The target is the manganese transport regulator from Bacillales.

Target sequence: MPTPSMEDYLEKIYLSIQQKGYARSVDIASSLNVLPSSVTKMMQKLDEEGFGIYEKYRGFVLTDKGTAIAKKLVEKHEMLEDFLKMIGVQDKNIYEEVEKLEHYISKETSLCLSTLIDFFEENPSVRKQYLQFRNKKM

Starting minibinder sequence: SLPTLQDILRQFKAVAKGESVYRLGRDARQTINEVLERLPPEGQKELKEAGSALSSAVVRALANDDQPGAAERHKADMQKVIRQLEEVIRKFD

Structure prediction before any mutation:
Amino acid sequence: MPTPSMEDYLEKIYLSIQQKGYARSVDIASSLNVLPSSVTKMMQKLDEEGFGIYEKYRGFVLTDKGTAIAKKLVEKHEMLEDFLKMIGVQDKNIYEEVEKLEHYISKETSLCLSTLIDFFEENPSVRKQYLQFRNKKM
Amino acid sequence: SLPTLQDILRQFKAVAKGESVYRLGRDARQTINEVLERLPPEGQKELKEAGSALSSAVVRALANDDQPGAAERHKADMQKVIRQLEEVIRKFD
Repeated sequence: MPTPSMEDYLEKIYLSIQQKGYARSVDIASSLNVLPSSVTKMMQKLDEEGFGIYEKYRGFVLTDKGTAIAKKLVEKHEMLEDFLKMIGVQDKNIYEEVEKLEHYISKETSLCLSTLIDFFEENPSVRKQYLQFRNKKM
Repeated sequence: SLPTLQDILRQFKAVAKGESVYRLGRDARQTINEVLERLPPEGQKELKEAGSALSSAVVRALANDDQPGAAERHKADMQKVIRQLEEVIRKFD
């Protein structure tokens, strides 16, 4: 299994390829707030672990194994953002909190949260009641 | 412009492809919510049922993504869900 640090890289690399068609070390470094040399070193490690391959003209691309892991991480990230928004966490805090949590939330917990999100969407009056309840306690 | 039942059908078909199923499923359900109020009560009920069926198919896809045959089962699940939506379209579009 990749480490939390490796997961951050896999997620950012995947998103860059989805958005731009490539993953350049400078772009990944900017998104992770690290040096480009750190990105290059991690990309070598991801290659060694079978998650990616560095191609001269396309840059770093993910193997099927790396892509499968990255897709699950992106989906978990998106679900956690939706969950925090649903329960009333302020938008400005959501991204950073999800970045801290996503590596440690299990598949089981993610599925439970996903179905809770669906429940509130199917029952908007219940969500409204919850938010009113929370606001009164705070 | 306002979203339509045909937009929802395109979204269901995109979910059936098996990529980004969580995000695409959430987008489709949001589009359903935007269309609901423009349907008569029977149409609202049937469209809500199709949305709930989509949610179940997405949850099953996410829960079973590591199992053999997962892609085929997801595709089969979504074929049923798409047929359900197509019936809503036939009746109310």

All structures and binding effects described here are computed predictions, not measurements.

The first mutant carries Arg26Pro. In the binder's second helix, Arg26 lies against target Asp82, Ile117 and Glu121 and forms salt bridges with both acids. As a result of the substitution, predicted affinity decreases sharply, and no reliable bound arrangement emerges. Proline removes the positive charge and probably distorts the helix too. The starting design remains the parent, the best design so far and the basis for the next mutant.

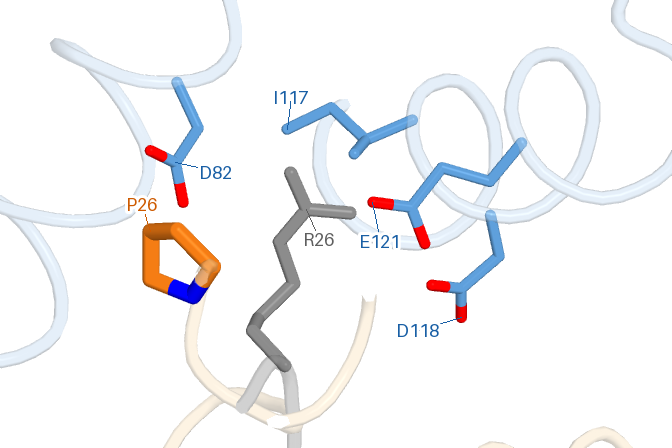
Arg26Pro overlaid on the parent's pose near target Asp82, Ile117 and Glu121, with the old side chain gray, the new one orange and target residues blue. In every panel, a dashed line is a polar contact in that particular model; the discussion ignores those that don't recur across predictions.

Let's talk about Glu34Ala, which replaces a second-helix residue that has no lasting contact with the target. It leaves predicted binding about the same and is not kept. Alanine makes no steady contact either, which likely explains the tolerance, although binder Arg26 stops resting against target Glu121.

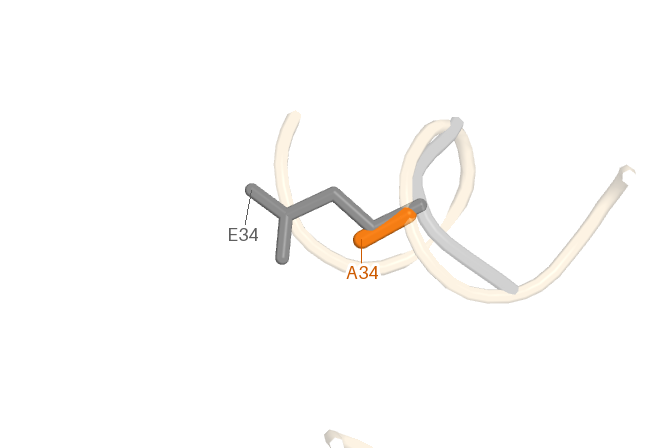
Glu34Ala, with no target residue near enough to draw.

Glu19Pro/Leu62Phe alters two sites. Loop residue Glu19 leans on target Lys71 and pairs with its charge, while third-helix Leu62 grazes target Glu75, Lys107 and Leu111. Judged against the parent, this mutant's modelled hold is far looser. It cannot be placed on the target with confidence. A constrained loop, a lost salt bridge or an oversized ring could each be responsible.

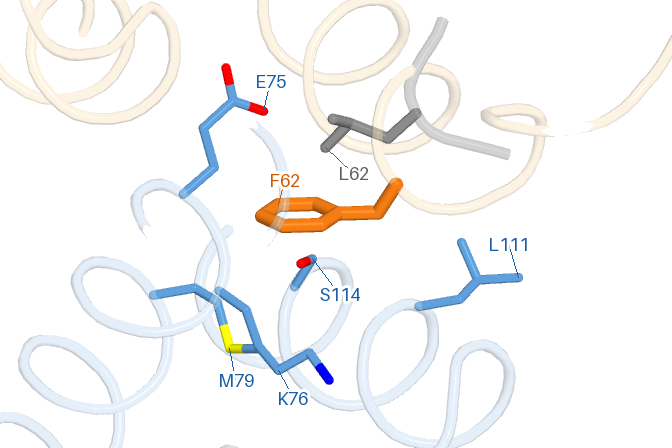
Leu62Phe among target Glu75, Lys76, Met79, Leu111 and Ser114.

Asp65Leu replaces a loop aspartate that sits against target Lys72 and forms salt bridges with both it and target Lys107. If the substitution is applied, binding is expected to go down steeply. No dependable complex is found, plausibly because a hydrocarbon side chain offers nothing to two positive charges.

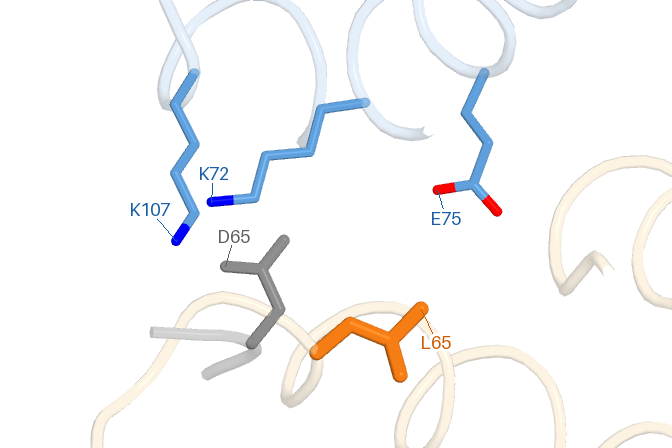
Asp65Leu overlaid on the parent's pose beside target Lys72, Glu75 and Lys107.

Val59Gln/Ala76Glu changes a third-helix valine that contacts target Thr115 and a fourth-helix alanine with no steady partner on the target. As a result of the pair, computed affinity decreases greatly. The binding mode becomes uncertain. A polar amide may fit poorly where valine sat, but its effect cannot be separated from that of the added glutamate.

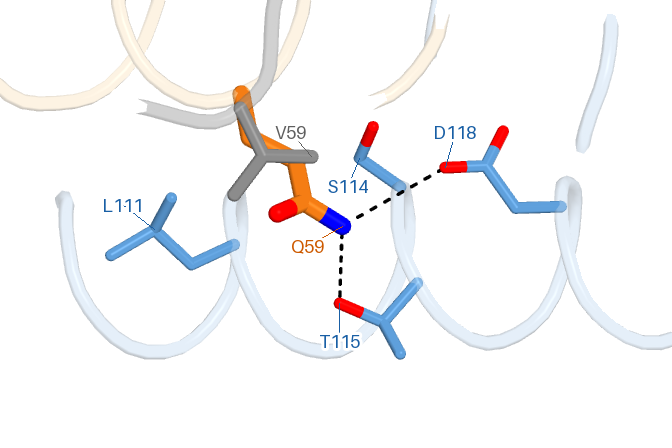
Val59Gln facing target Leu111, Ser114, Thr115 and Asp118.

Consider Glu19Leu/Val59Leu, which puts leucine in place of the binder's partners for target Lys71 and Thr115. It makes little difference to predicted binding, so the parent stays. Leu19 only brushes target Lys71, and Leu59 settles against target Ser114. Binder Arg23 loses its salt bridge to target Asp82, and binder Arg29 its packing with target Glu122. Either these contacts are dispensable or the larger residue at 59 compensates.

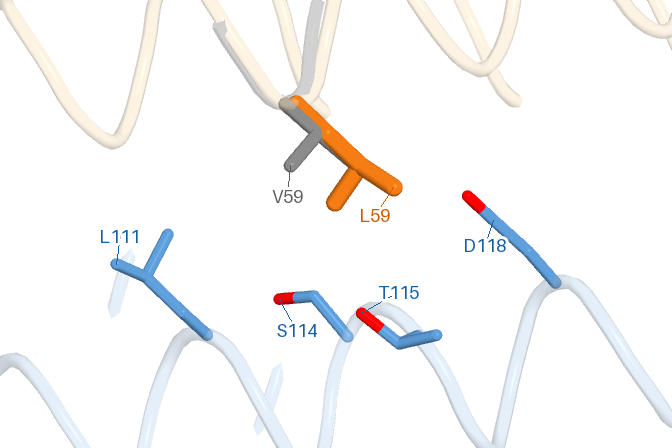
Val59Leu facing target Leu111, Ser114, Thr115 and Asp118.

Asp65Arg reverses the charge of the loop residue that bridges target Lys72 and Lys107. Compared with the parent, the mutant's predicted grip is looser. Arg65 still lies along target Lys72 and finds a salt bridge with target Glu75, but binder Tyr22 loses its backbone hydrogen bond to that glutamate, and binder Arg29 lets go of target Glu122. The new pairing apparently cannot repay these losses and those of the lysine bridges.

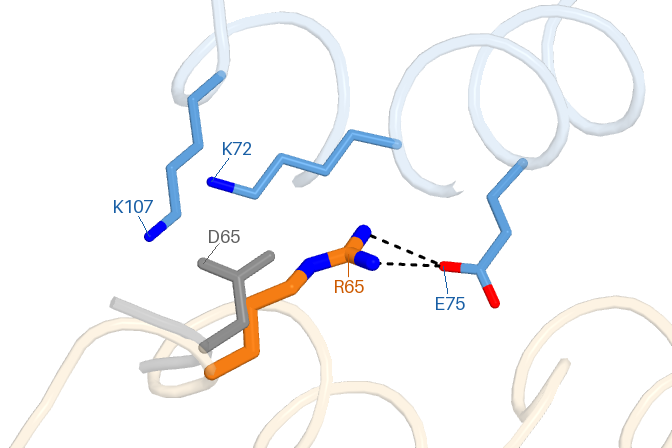
Asp65Arg beside target Lys72, Glu75 and Lys107.

Arg23His affects a second-helix arginine that rests on target Glu78 and pairs with target Asp82. If histidine is put here, modelled binding goes down a long way. No convincing docked position remains. The shorter, mostly neutral ring may give up the salt bridge without supplying a good fit in return.

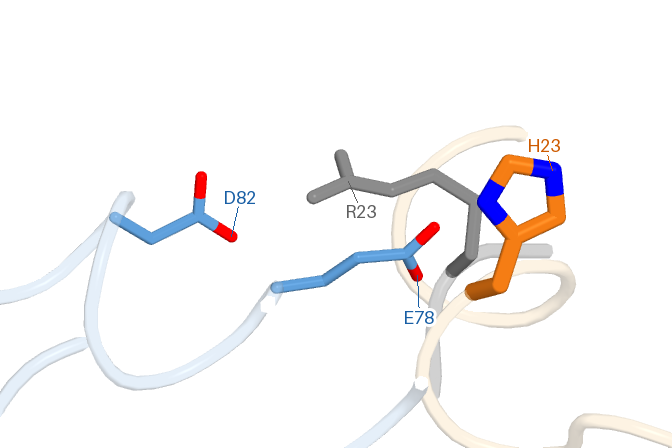
Arg23His near target Glu78 and Asp82.

Arg23Leu exchanges the same arginine, with its contacts to target Glu78 and Asp82, for a branched hydrocarbon. As a result, predicted affinity increases, and this mutant becomes the parent. Leu23 nestles against target Glu75 and Glu78 and makes a backbone hydrogen bond to Glu75. Binder Arg26 leaves target Glu121 for a salt bridge with Glu78, binder Ser52 gains a hydrogen bond to target Glu122, and binder Tyr22 no longer presses on target Asp82. Leucine seems to seat the helix better, outweighing the lost charge.

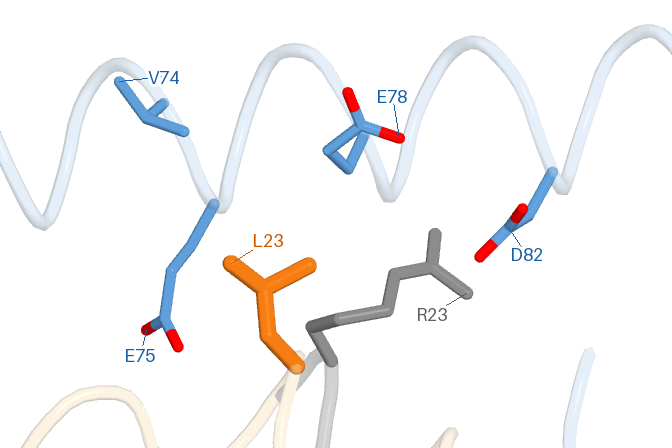
Arg23Leu near target Val74, Glu75, Glu78 and Asp82.

Let's turn to Ser20Leu, at a loop serine in only glancing contact with target Lys71 and Glu75. It is predicted to hurt binding badly. There is no trustworthy complex to inspect, and serine's faint contacts do not explain the drop. The loop may need a small or polar residue just before the second helix.

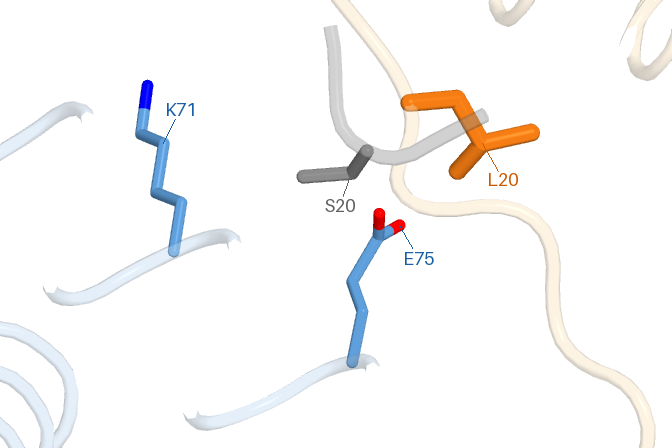
Ser20Leu overlaid on the parent's pose near target Lys71 and Glu75.

Asp65Glu lengthens the acid that pairs with target Lys72 and Lys107 by one methylene. Judged against the parent, the computed hold is much looser. Although the charge is preserved, the binder finds no well-defined placement. With leucine and arginine also faring poorly, the site appears to depend on aspartate's particular reach or its influence on loop shape.

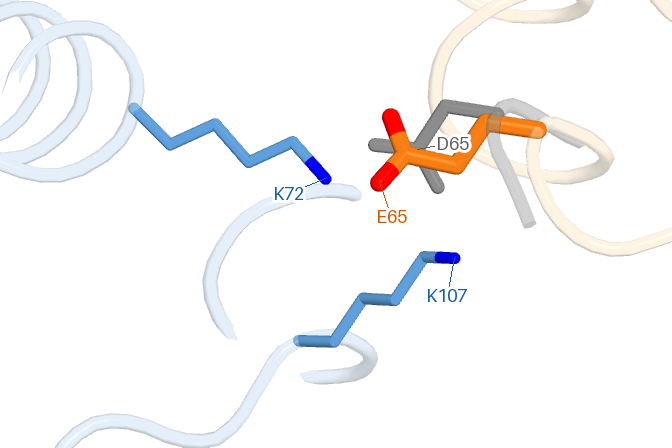
Asp65Glu overlaid on the parent's pose beside target Lys72 and Lys107.

Lys13Glu/Gly25Lys changes residues in the first and second helices, neither of which steadily touches the target. If both substitutions are applied, binding is predicted to go up, and both pass into the new parent. Glu13 still has no steady contact, whereas Lys25 forms a salt bridge with target Asp118, and binder Arg29 now lies against target Glu122. The added charge pair is a plausible reason, but neither substitution is tested alone.

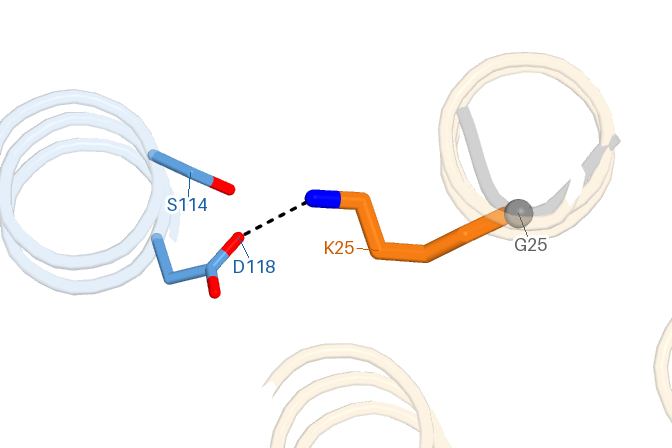
Gly25Lys near target Ser114 and Asp118.

Leu62Phe, now on its own, enlarges the third-helix residue that skims target Glu75, Lys107 and Leu111. As a result, modelled affinity decreases steeply. The ring contacts target Ser110 and Leu111, and binder Val59 takes over from Ala63 against that leucine. Binder Leu23 and Ser52 lose their hydrogen bonds to target Glu75 and Glu122, respectively. The extra bulk probably shifts the binder, gaining local packing at the expense of bonds elsewhere.

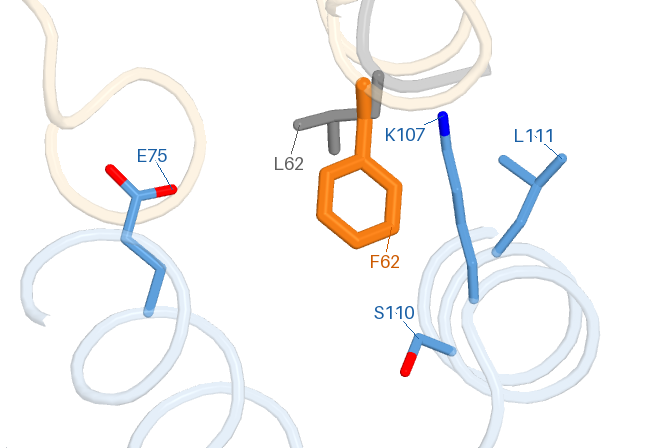
Leu62Phe among target Glu75, Lys107, Ser110 and Leu111.

Let's talk about Ser52His, at the third-helix serine that hydrogen bonds to target Glu122. It severely harms predicted binding. The bound arrangement is left in doubt. Histidine can also donate a hydrogen bond, but its ring may be too large to do so from the same spot.

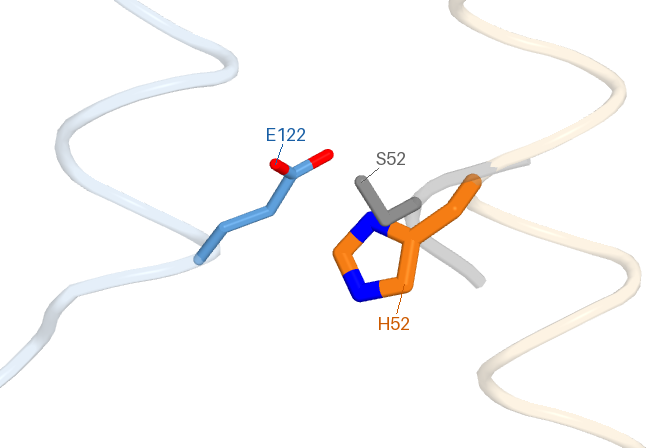
Ser52His beside target Glu122.

Glu19Asp/Leu23Tyr shortens the loop acid paired with target Lys71 and replaces the leucine seated on target Glu75 and Glu78. Relative to the parent, the expected hold is far looser. Asp19 keeps the salt bridge, while Tyr23 touches Glu78 but loses both the packing and the backbone bond with Glu75. Binder Lys25 gains a hydrogen bond to target Ser114, binder Arg29 trades its salt bridge with target Glu121 for packing, and binder Leu62 replaces Ala63 against target Leu111. Poor seating of tyrosine would echo histidine at this position, though the shorter acid may contribute.

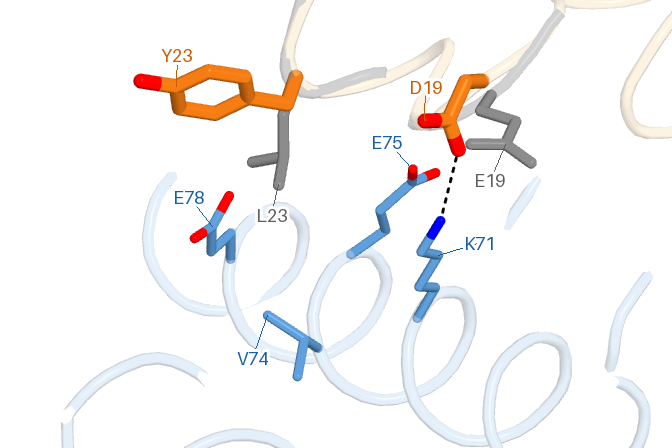
Glu19Asp/Leu23Tyr near target Lys71, Val74, Glu75 and Glu78.

Arg29Gly/Ser55Tyr removes a second-helix arginine that bridges target Glu121 and Glu122, and enlarges a third-helix serine that lightly touches target Asp118 and Glu122. If the pair is applied, computed binding goes down sharply. No credible complex results. Lost salt bridges, a helix loosened by glycine and crowding by tyrosine are all possible causes.

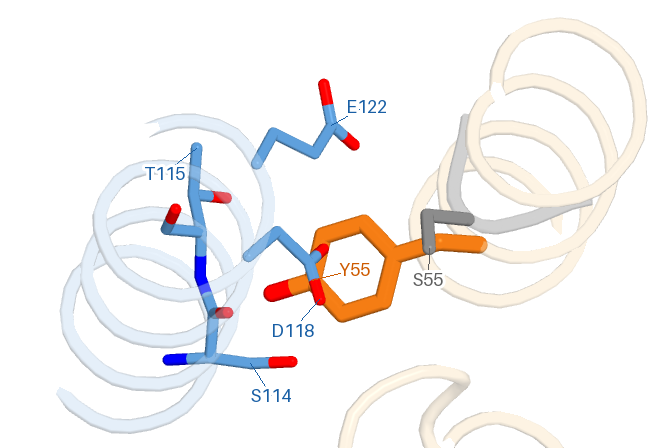
Ser55Tyr overlaid on the parent's pose near target Ser114, Thr115, Asp118 and Glu122.

Val59Leu adds a carbon to a third-helix residue that, in this parent, scarcely reaches target Leu111, Thr115 and Asp118. With this substitution, predicted affinity holds about level, and valine is retained. Leu59 fits against target Ser114 and Thr115, suggesting that there is room here but little reward for filling it.

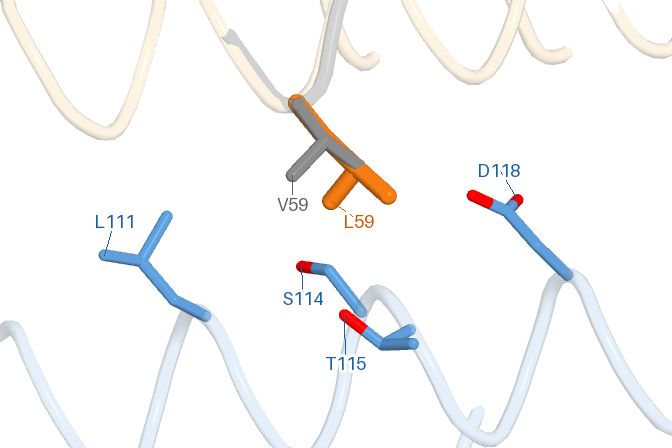
Val59Leu beside target Leu111, Ser114, Thr115 and Asp118.

Leu23Arg restores the original residue where leucine contacts target Glu75 and Glu78. Judged against the parent, the mutant's modelled hold is much looser. Arg23 keeps only the contact with Glu78 and does not recover its bridge to target Asp82. Binder Tyr22 and Arg29 gain packing against target Asp82 and Glu121, but binder Glu19, Arg26 and Ser52 lose their respective polar links to target Lys71, Glu78 and Glu122. This supports the inference that leucine helps position the wider interface.

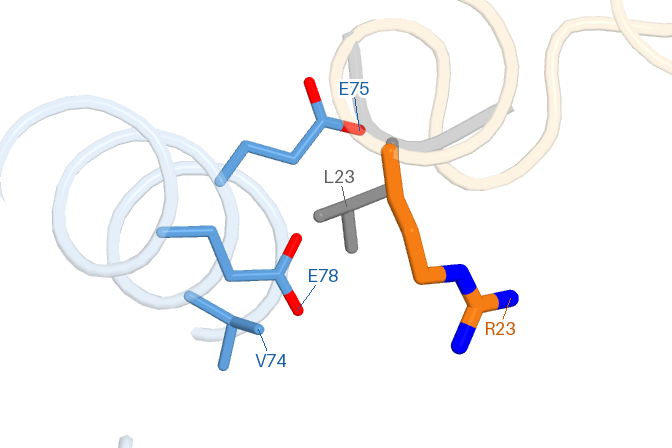
Leu23Arg near target Val74, Glu75 and Glu78.

The best design overall is Lys13Glu/Arg23Leu/Gly25Lys, which is predicted to bind far better than the starting design and has a confidently modelled interface.

Final sequence: SLPTLQDILRQFEAVAKGESVYLLKRDARQTINEVLERLPPEGQKELKEAGSALSSAVVRALANDDQPGAAERHKADMQKVIRQLEEVIRKFD

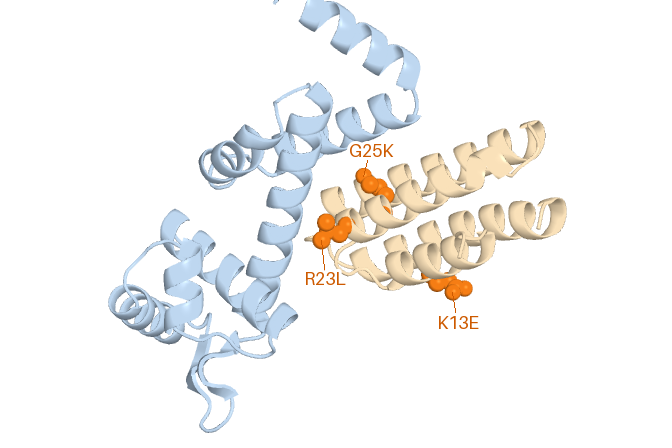
The final complex, with the target pale blue, the binder pale orange and the side chains changed by Lys13Glu/Arg23Leu/Gly25Lys as orange spheres.

The predictions favor a binder whose second helix meets target Glu75 through backbone hydrogen bonds from Val21, Tyr22 and Leu23, with Tyr22 also lying on target Met79 and hydrogen bonding to target Asp82. Leucine suits position 23 better than arginine or histidine. Further along, long positive side chains match the target's acids: binder Lys25 with Asp118, Arg26 with Glu78 and Asp82, and Arg29 with Glu121 and Glu122.

The target's lysines are met by acidic binder loops. Position 65 favors aspartate specifically, bridging target Lys72 and Lys107, with binder Asp66 also reaching Lys107. Binder Glu19 pairs with target Lys71, though that link may be less essential. On the third helix, modest side chains are preferred: Ser52 bonds to target Glu122, Ala63 meets target Lys107 and Leu111, and position 59 accepts valine or leucine. The predictions argue against proline at binder position 26 and against added bulk at 20, 52 and 62, even where the existing residue hardly seems to touch the target.